# Nanobody designs against a Sulfolobaceae antibiotic biosynthesis monooxygenase

The nanobody covers a largely hydrophobic surface of this monooxygenase, formed by helices, neighbouring strands and a short, lysine-flanked loop. All structures and effects on binding described here are computed, not measured.

Target sequence: MVSAIITYKVKSEKIKDFEEKAMAMIGLLRKNAKGLNDIKLYRNVEDFTEYIIYMEWENITELMEFPFYSYFKDIMEYGSKNVLIEKPKLRILG

Starting nanobody: QVQLVESGGGLVQPGRSLRLSCAASGYNIDDEIMAWYRQAPGKQRELVASILKSIYTRYADSVKGRFTISRDNGKNTVYLQMNSLKPEDTAVYYCNVALWNYWGQGTQVTVSS

Numbering is sequential along each chain, not by an antibody scheme. Residues belong to the nanobody unless marked as the target's.

## 1. Lys53 to Leu, Tyr56 to His, Trp100 to Phe

In CDR2, Lys53 touches target Ile92 and Tyr56 touches target Ile60. Trp100 in CDR3 spans target Met76, Ser80, Leu84 and Glu86 through Pro88. Together the mutations appear to raise predicted affinity, and this design becomes the current lead.

Leu53 and His56 keep the same partners, while Phe100 meets target Ile6, Met76, Pro88 and Lys89. Tyr27 and Asp31 gain hydrogen bonds to the target backbone. The smaller ring may let the loops seat closer, though no mutation can be credited alone.

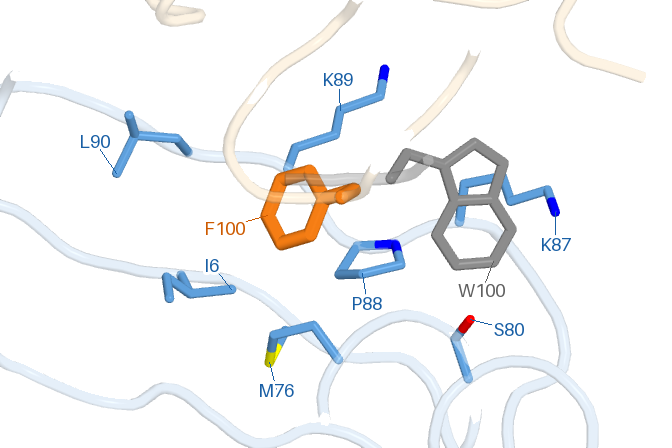
Trp100 to Phe, old side chain gray and new orange, with target residues including Ile6, Met76 and Pro88 in blue. Dashes in these pictures mark polar contacts in a single prediction; the text counts only contacts that most of the models share.

## 2. Tyr27 to Thr, Ile51 to Thr

Tyr27 in CDR1 lies against target Lys87 and Lys89 and hydrogen-bonds to the target's Pro88 backbone. Ile51 in CDR2 grazes target Met64. Following these mutations, the target is expected to be bound less well, so the lead stays.

Thr51 changes little, but Thr27 reaches only target Lys87, and Asp31 and Glu32 lose their backbone bonds. CDR1 probably loosens.

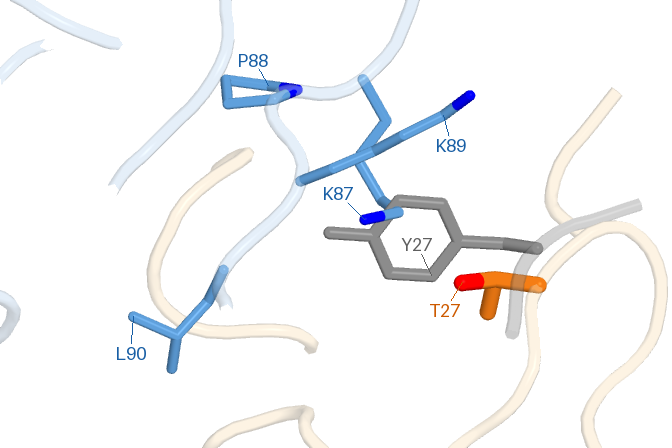
Tyr27 to Thr beside target Lys87, Pro88 and Lys89.

## 3. Arg58 to Gly, Asn101 to Tyr

Arg58 in CDR2 rests on target Met64 and forms a salt bridge with target Glu65. Asn101 in CDR3 hydrogen-bonds to target Glu77. The variant probably binds worse, as modelled, and is dropped.

Gly58 has no charge to offer, and Tyr101 merely leans on target Glu77. Either lost polar interaction could be responsible.

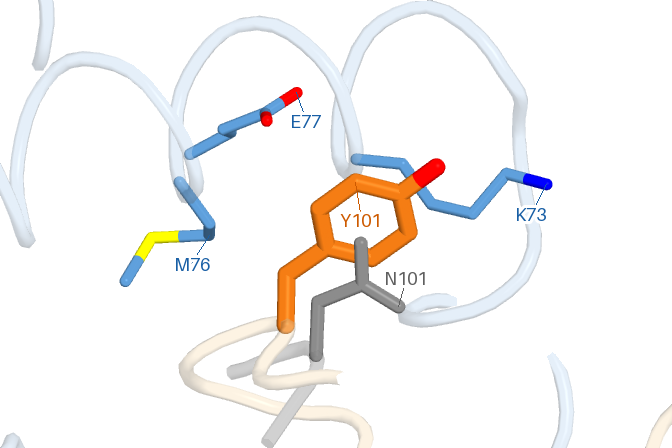
Asn101 to Tyr near target Lys73, Met76 and Glu77.

## 4. Leu53 to Gly, Ile55 to Asp, Arg58 to Lys

Leu53 touches target Ile92, Ile55 has no stable partner, and Arg58 contacts target Met64 and Glu65. The combination is predicted to reduce affinity and is not kept.

Lys58 retains the salt bridge but leaves target Met64, while Gly53 and Asp55 hold no lasting contact. Thinner hydrophobic packing may explain the loss.

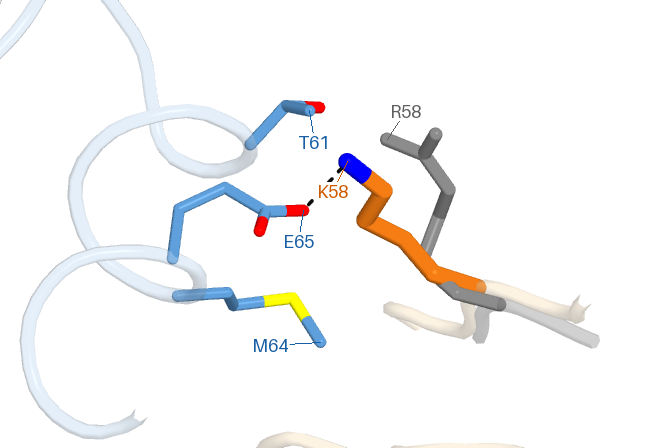
Arg58 to Lys near target Thr61, Met64 and Glu65.

## 5. Tyr102 to Trp

Tyr102 in CDR3 lies against target Lys87. This mutation appears to leave predicted affinity higher, giving a new lead.

Trp102 also reaches target Pro88. Its larger nonpolar surface plausibly suits the proline ring and the lysine's hydrocarbon stem.

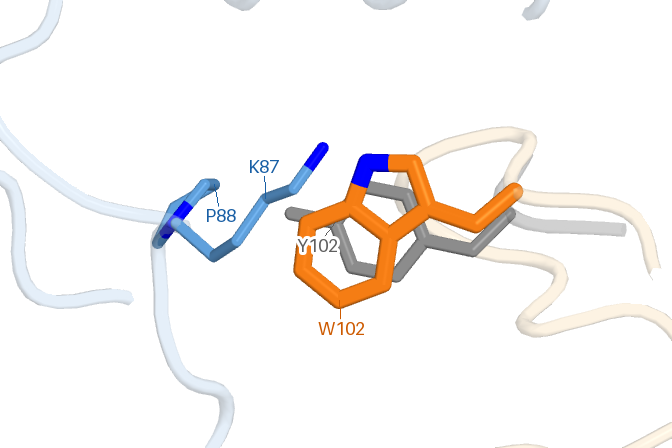
Tyr102 to Trp beside target Lys87 and Pro88.

## 6. Leu99 to Met

Leu99 in CDR3 sits among target Ile6, Phe66, Pro67, Phe72 and Leu90. After the mutation, binding is expected to be weaker, and Leu stays.

Met99 has the same partners, so these contacts do not explain the result. Branched leucine may fit this hydrophobic pocket more snugly than flexible methionine.

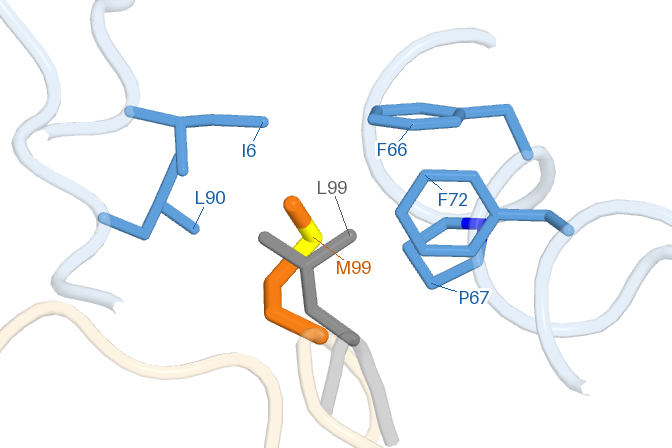
Leu99 to Met among target Ile6, Phe66, Pro67, Phe72 and Leu90.

## 7. His56 to Met

His56 touches target Ile60. The Met variant is predicted to bind far worse and is discarded.

Met56 adds contacts with target Thr61 and Met64, while Val2 leaves target Lys87 and Asn101 loses its bond to target Glu77. A shifted pose is possible, but the size of the drop is unexplained.

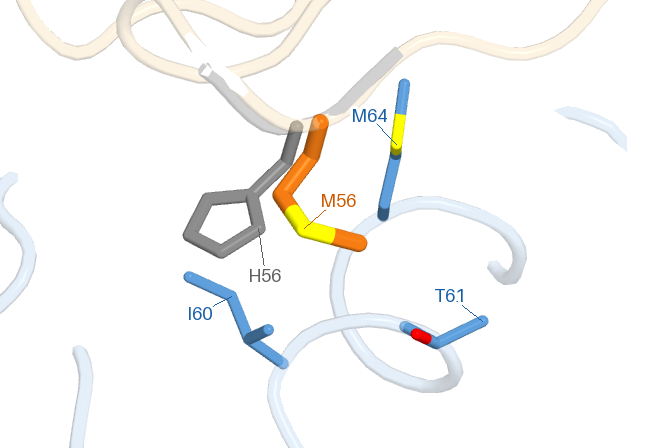
His56 to Met near target Ile60, Thr61 and Met64.

## 8. Tyr27 to Leu

Tyr27 contacts target Lys87, Lys89 and the Pro88 backbone. Compared with the current lead, this mutation is predicted to reduce affinity sharply, so Tyr remains.

Leu27 makes no stable contact. Hydrophobicity alone seems unable to replace a long ring carrying a hydrogen-bond donor.

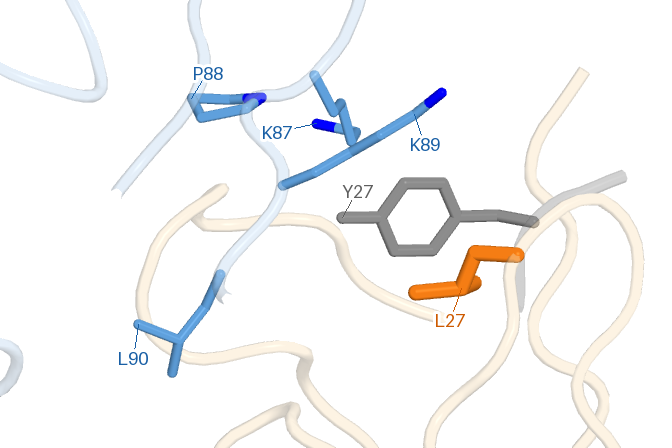
Tyr27 to Leu near target Lys87, Pro88 and Lys89.

## 9. Glu32 to Thr, Phe100 to Leu

Glu32 in CDR1 hydrogen-bonds to the target's Leu90 backbone, and Phe100 touches target Ile6, Met76, Pro88 and Lys89. The pair appears to leave predicted affinity much lower and is dropped.

Thr32 loses the bond, and Leu100 reaches only target Lys87 and Pro88. Both losses may contribute.

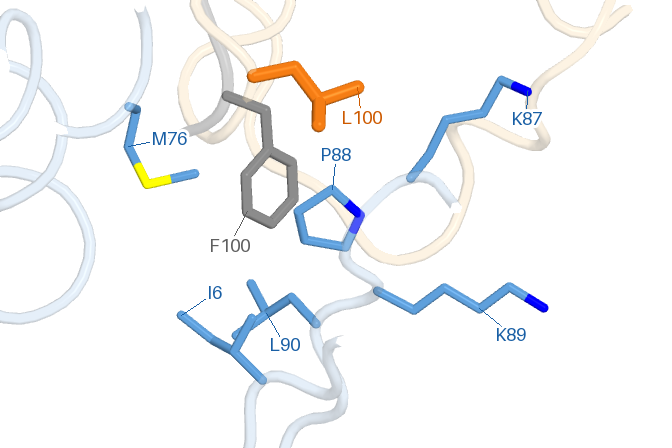
Phe100 to Leu near target Ile6, Met76, Lys87 and Pro88.

## 10. His56 to Val, Ala98 to Gln

His56 touches target Ile60, and Ala98 in CDR3 touches target Phe68. With these mutations, weaker binding is expected, and the lead is unchanged.

Both partners are kept, and Val56 adds target Met64. However, Ala35 leaves target Phe68 and Tyr37 loses its hydrogen bond to target Lys73, perhaps because the bulkier glutamine crowds this area.

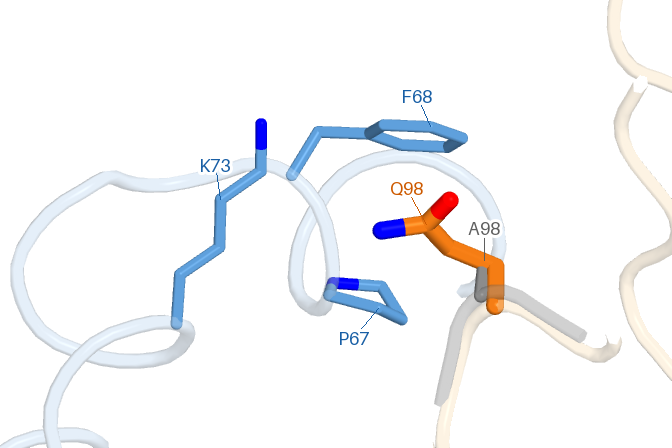
Ala98 to Gln near target Pro67, Phe68 and Lys73.

## 11. Arg58 to Asn, Phe100 to Asn

Arg58 pairs with target Glu65, while Phe100 reaches target Ile6 and Met76. This variant is modelled as a weaker binder and is not kept.

Asn58 loses the salt bridge. Asn100 hydrogen-bonds to the target's Pro88 backbone but gives up both hydrophobic partners, apparently too little compensation.

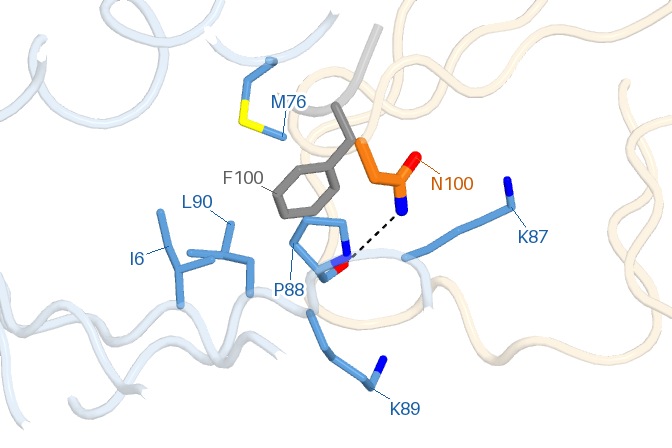
Phe100 to Asn near target Ile6, Met76, Lys87 and Pro88.

## 12. Ala98 to Gly

Ala98 rests against target Phe68. The mutation is predicted to reduce affinity greatly, so Ala stays.

Gly98 only brushes its neighbours, and the bonds from Tyr37 to target Lys73 and Glu32 to target Leu90 disappear. Removing the methyl group probably leaves a gap and makes CDR3 more flexible.

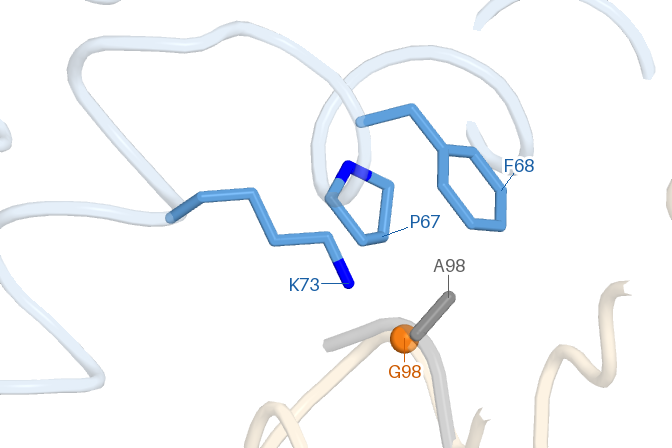
Ala98 to Gly near target Pro67, Phe68 and Lys73.

## 13. Leu53 to Pro, Leu99 to Pro, Phe100 to Trp

Leu53 now just grazes target Ile60 and Ile92, Leu99 fills the pocket by target Phe72, and Phe100 reaches target Ile6. These mutations appear to leave predicted affinity far lower and are discarded.

No reliable binding pose emerges, so new contacts cannot be assigned. Since the starting design accommodates Trp100, the prolines, which restrict the backbone, are the likelier cause.

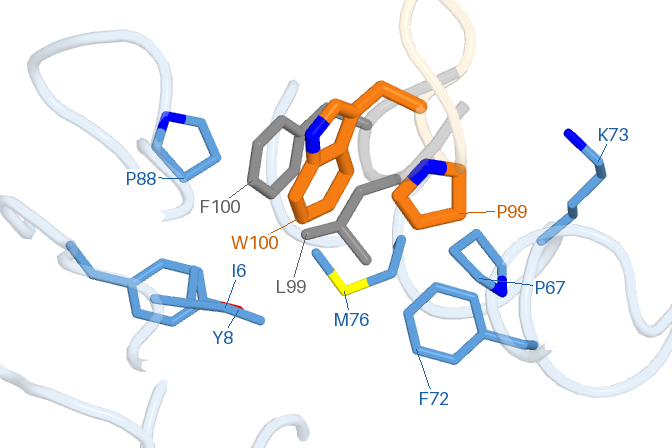
Leu99 to Pro and Phe100 to Trp, overlaid on the earlier design's pose near target Ile6, Pro67, Phe72 and Met76.

## 14. Asn28 to Asp, Trp102 to Ile

Asn28 in CDR1 has no stable partner, and Trp102 covers target Lys87 and Pro88. Following these mutations, the target is expected to be bound better, and this design becomes the lead.

Asp28 forms a backbone hydrogen bond with target Lys89, and its negative charge may suit the nearby lysines. Ile102 touches only target Lys87, so a ring seems dispensable here. The two effects cannot be separated.

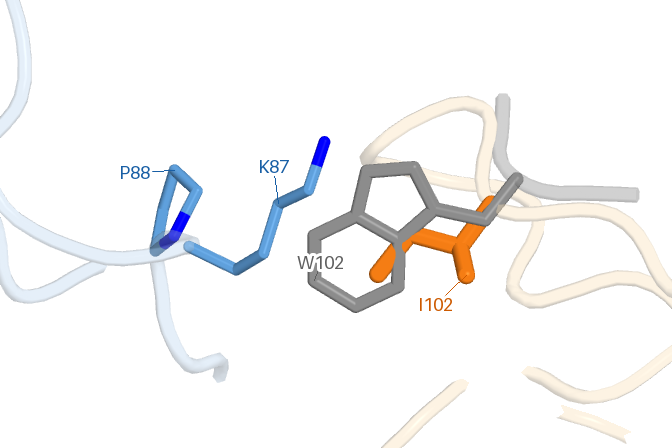
Trp102 to Ile beside target Lys87 and Pro88.

## 15. Ser54 to Glu

Ser54 in CDR2 has no lasting contact with the target. The variant is predicted to bind about equally well, and the lead keeps Ser.

Glu54 also finds no partner, which probably explains why the added charge matters little.

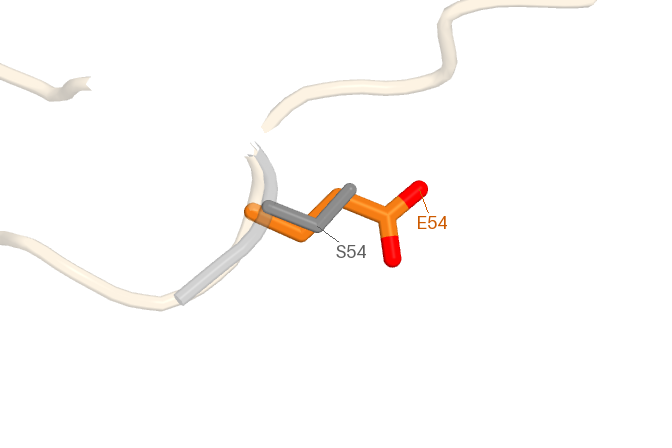
Ser54 to Glu, with no target residue close enough to draw.

## 16. Ile29 to Gln

Ile29 in CDR1 only skims target Lys89. The mutation is predicted to reduce affinity steeply and is dropped.

Gln29 makes no stable contact, and Tyr27 and Asp28 lose their hydrogen bonds to target Pro88 and Lys89. Ile29 probably holds the loop in shape.

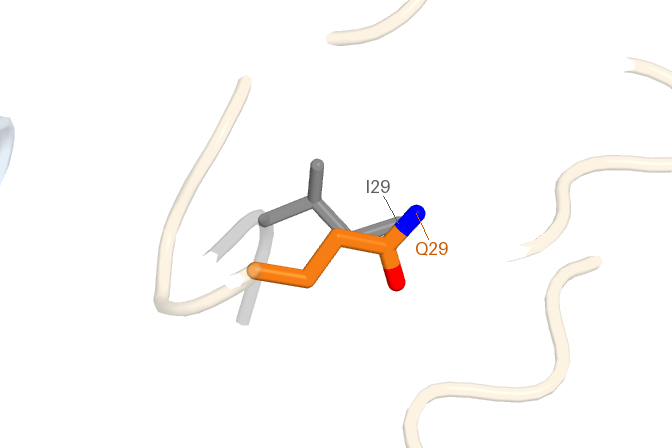
Ile29 to Gln, with no target residue near enough to show.

## 17. Tyr27 to Phe

Tyr27 lies on target Lys87 and Lys89 and bonds to the target's Pro88 backbone. This mutation appears to leave predicted affinity lower, so Tyr stays.

Phe27 keeps only target Lys87, and Asp28 loses its bond too. The missing hydroxyl likely anchors this part of CDR1.

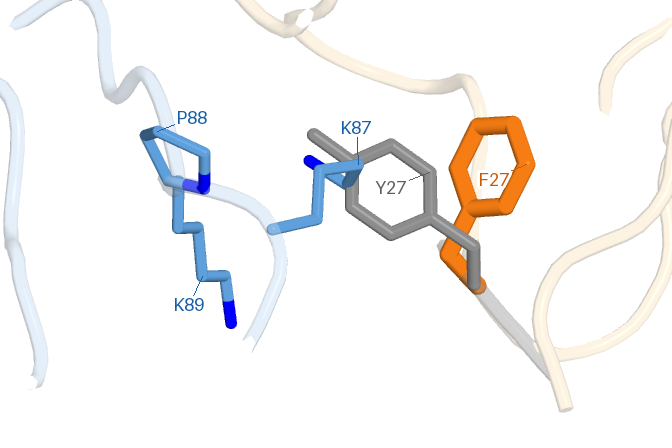
Tyr27 to Phe beside target Lys87, Pro88 and Lys89.

## 18. Arg58 to Tyr

Arg58 contacts target Met64 and pairs with target Glu65. After the mutation, binding is expected to weaken, and the lead stands.

Tyr58 scarcely reaches target Met64 and forms no salt bridge. Arginine seems suited because it supplies both packing and charge.

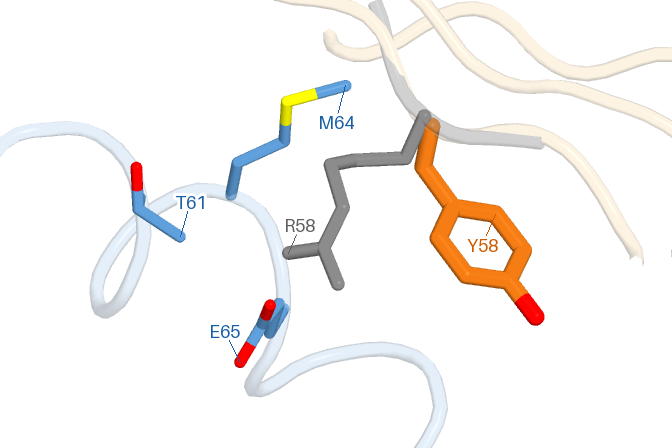
Arg58 to Tyr near target Thr61, Met64 and Glu65.

## The final design

Design 14 is the best overall, predicted to bind far better than the start and with a confidently modelled interface. Its net mutations are Asn28 to Asp, Lys53 to Leu, Tyr56 to His, Trp100 to Phe and Tyr102 to Ile.

Final nanobody: QVQLVESGGGLVQPGRSLRLSCAASGYDIDDEIMAWYRQAPGKQRELVASILLSIHTRYADSVKGRFTISRDNGKNTVYLQMNSLKPEDTAVYYCNVALFNIWGQGTQVTVSS

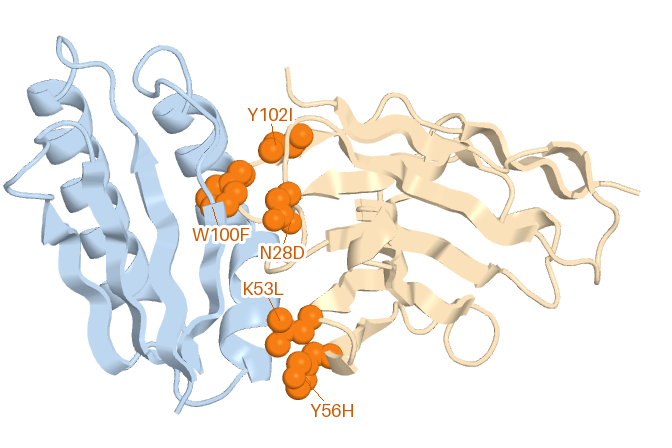
The final complex, target pale blue and nanobody pale orange, with side chains that differ from the start as orange spheres.

## What the predictions favor

The predictions favor a closely fitted hydrophobic centre: Leu99 in the target's pocket, Phe100 reaching target Ile6, and small Ala98 against target Phe68. Ile33, Ala35, Tyr37, Leu47 and Ser50 also surround that target ring, though none is varied here.

Along target Lys87 to Ile92, they favor Tyr27 with its hydroxyl, a hydrophobic Ile29 supporting the loop, and hydrogen bonds from Asp28, Asp31 and Glu32. On the helical side, Arg58 suits target Met64 and Glu65, and His56 suits target Ile60. Position 102 accepts Trp or Ile, and position 54 tolerates Glu.

They argue against replacing Tyr27 or Arg58, Gln at 29, Met at 56 or 99, and Gly at 98. Loop prolines, Gln at 98 and nonaromatic residues at 100 also look unfavorable, although these appear only in combinations.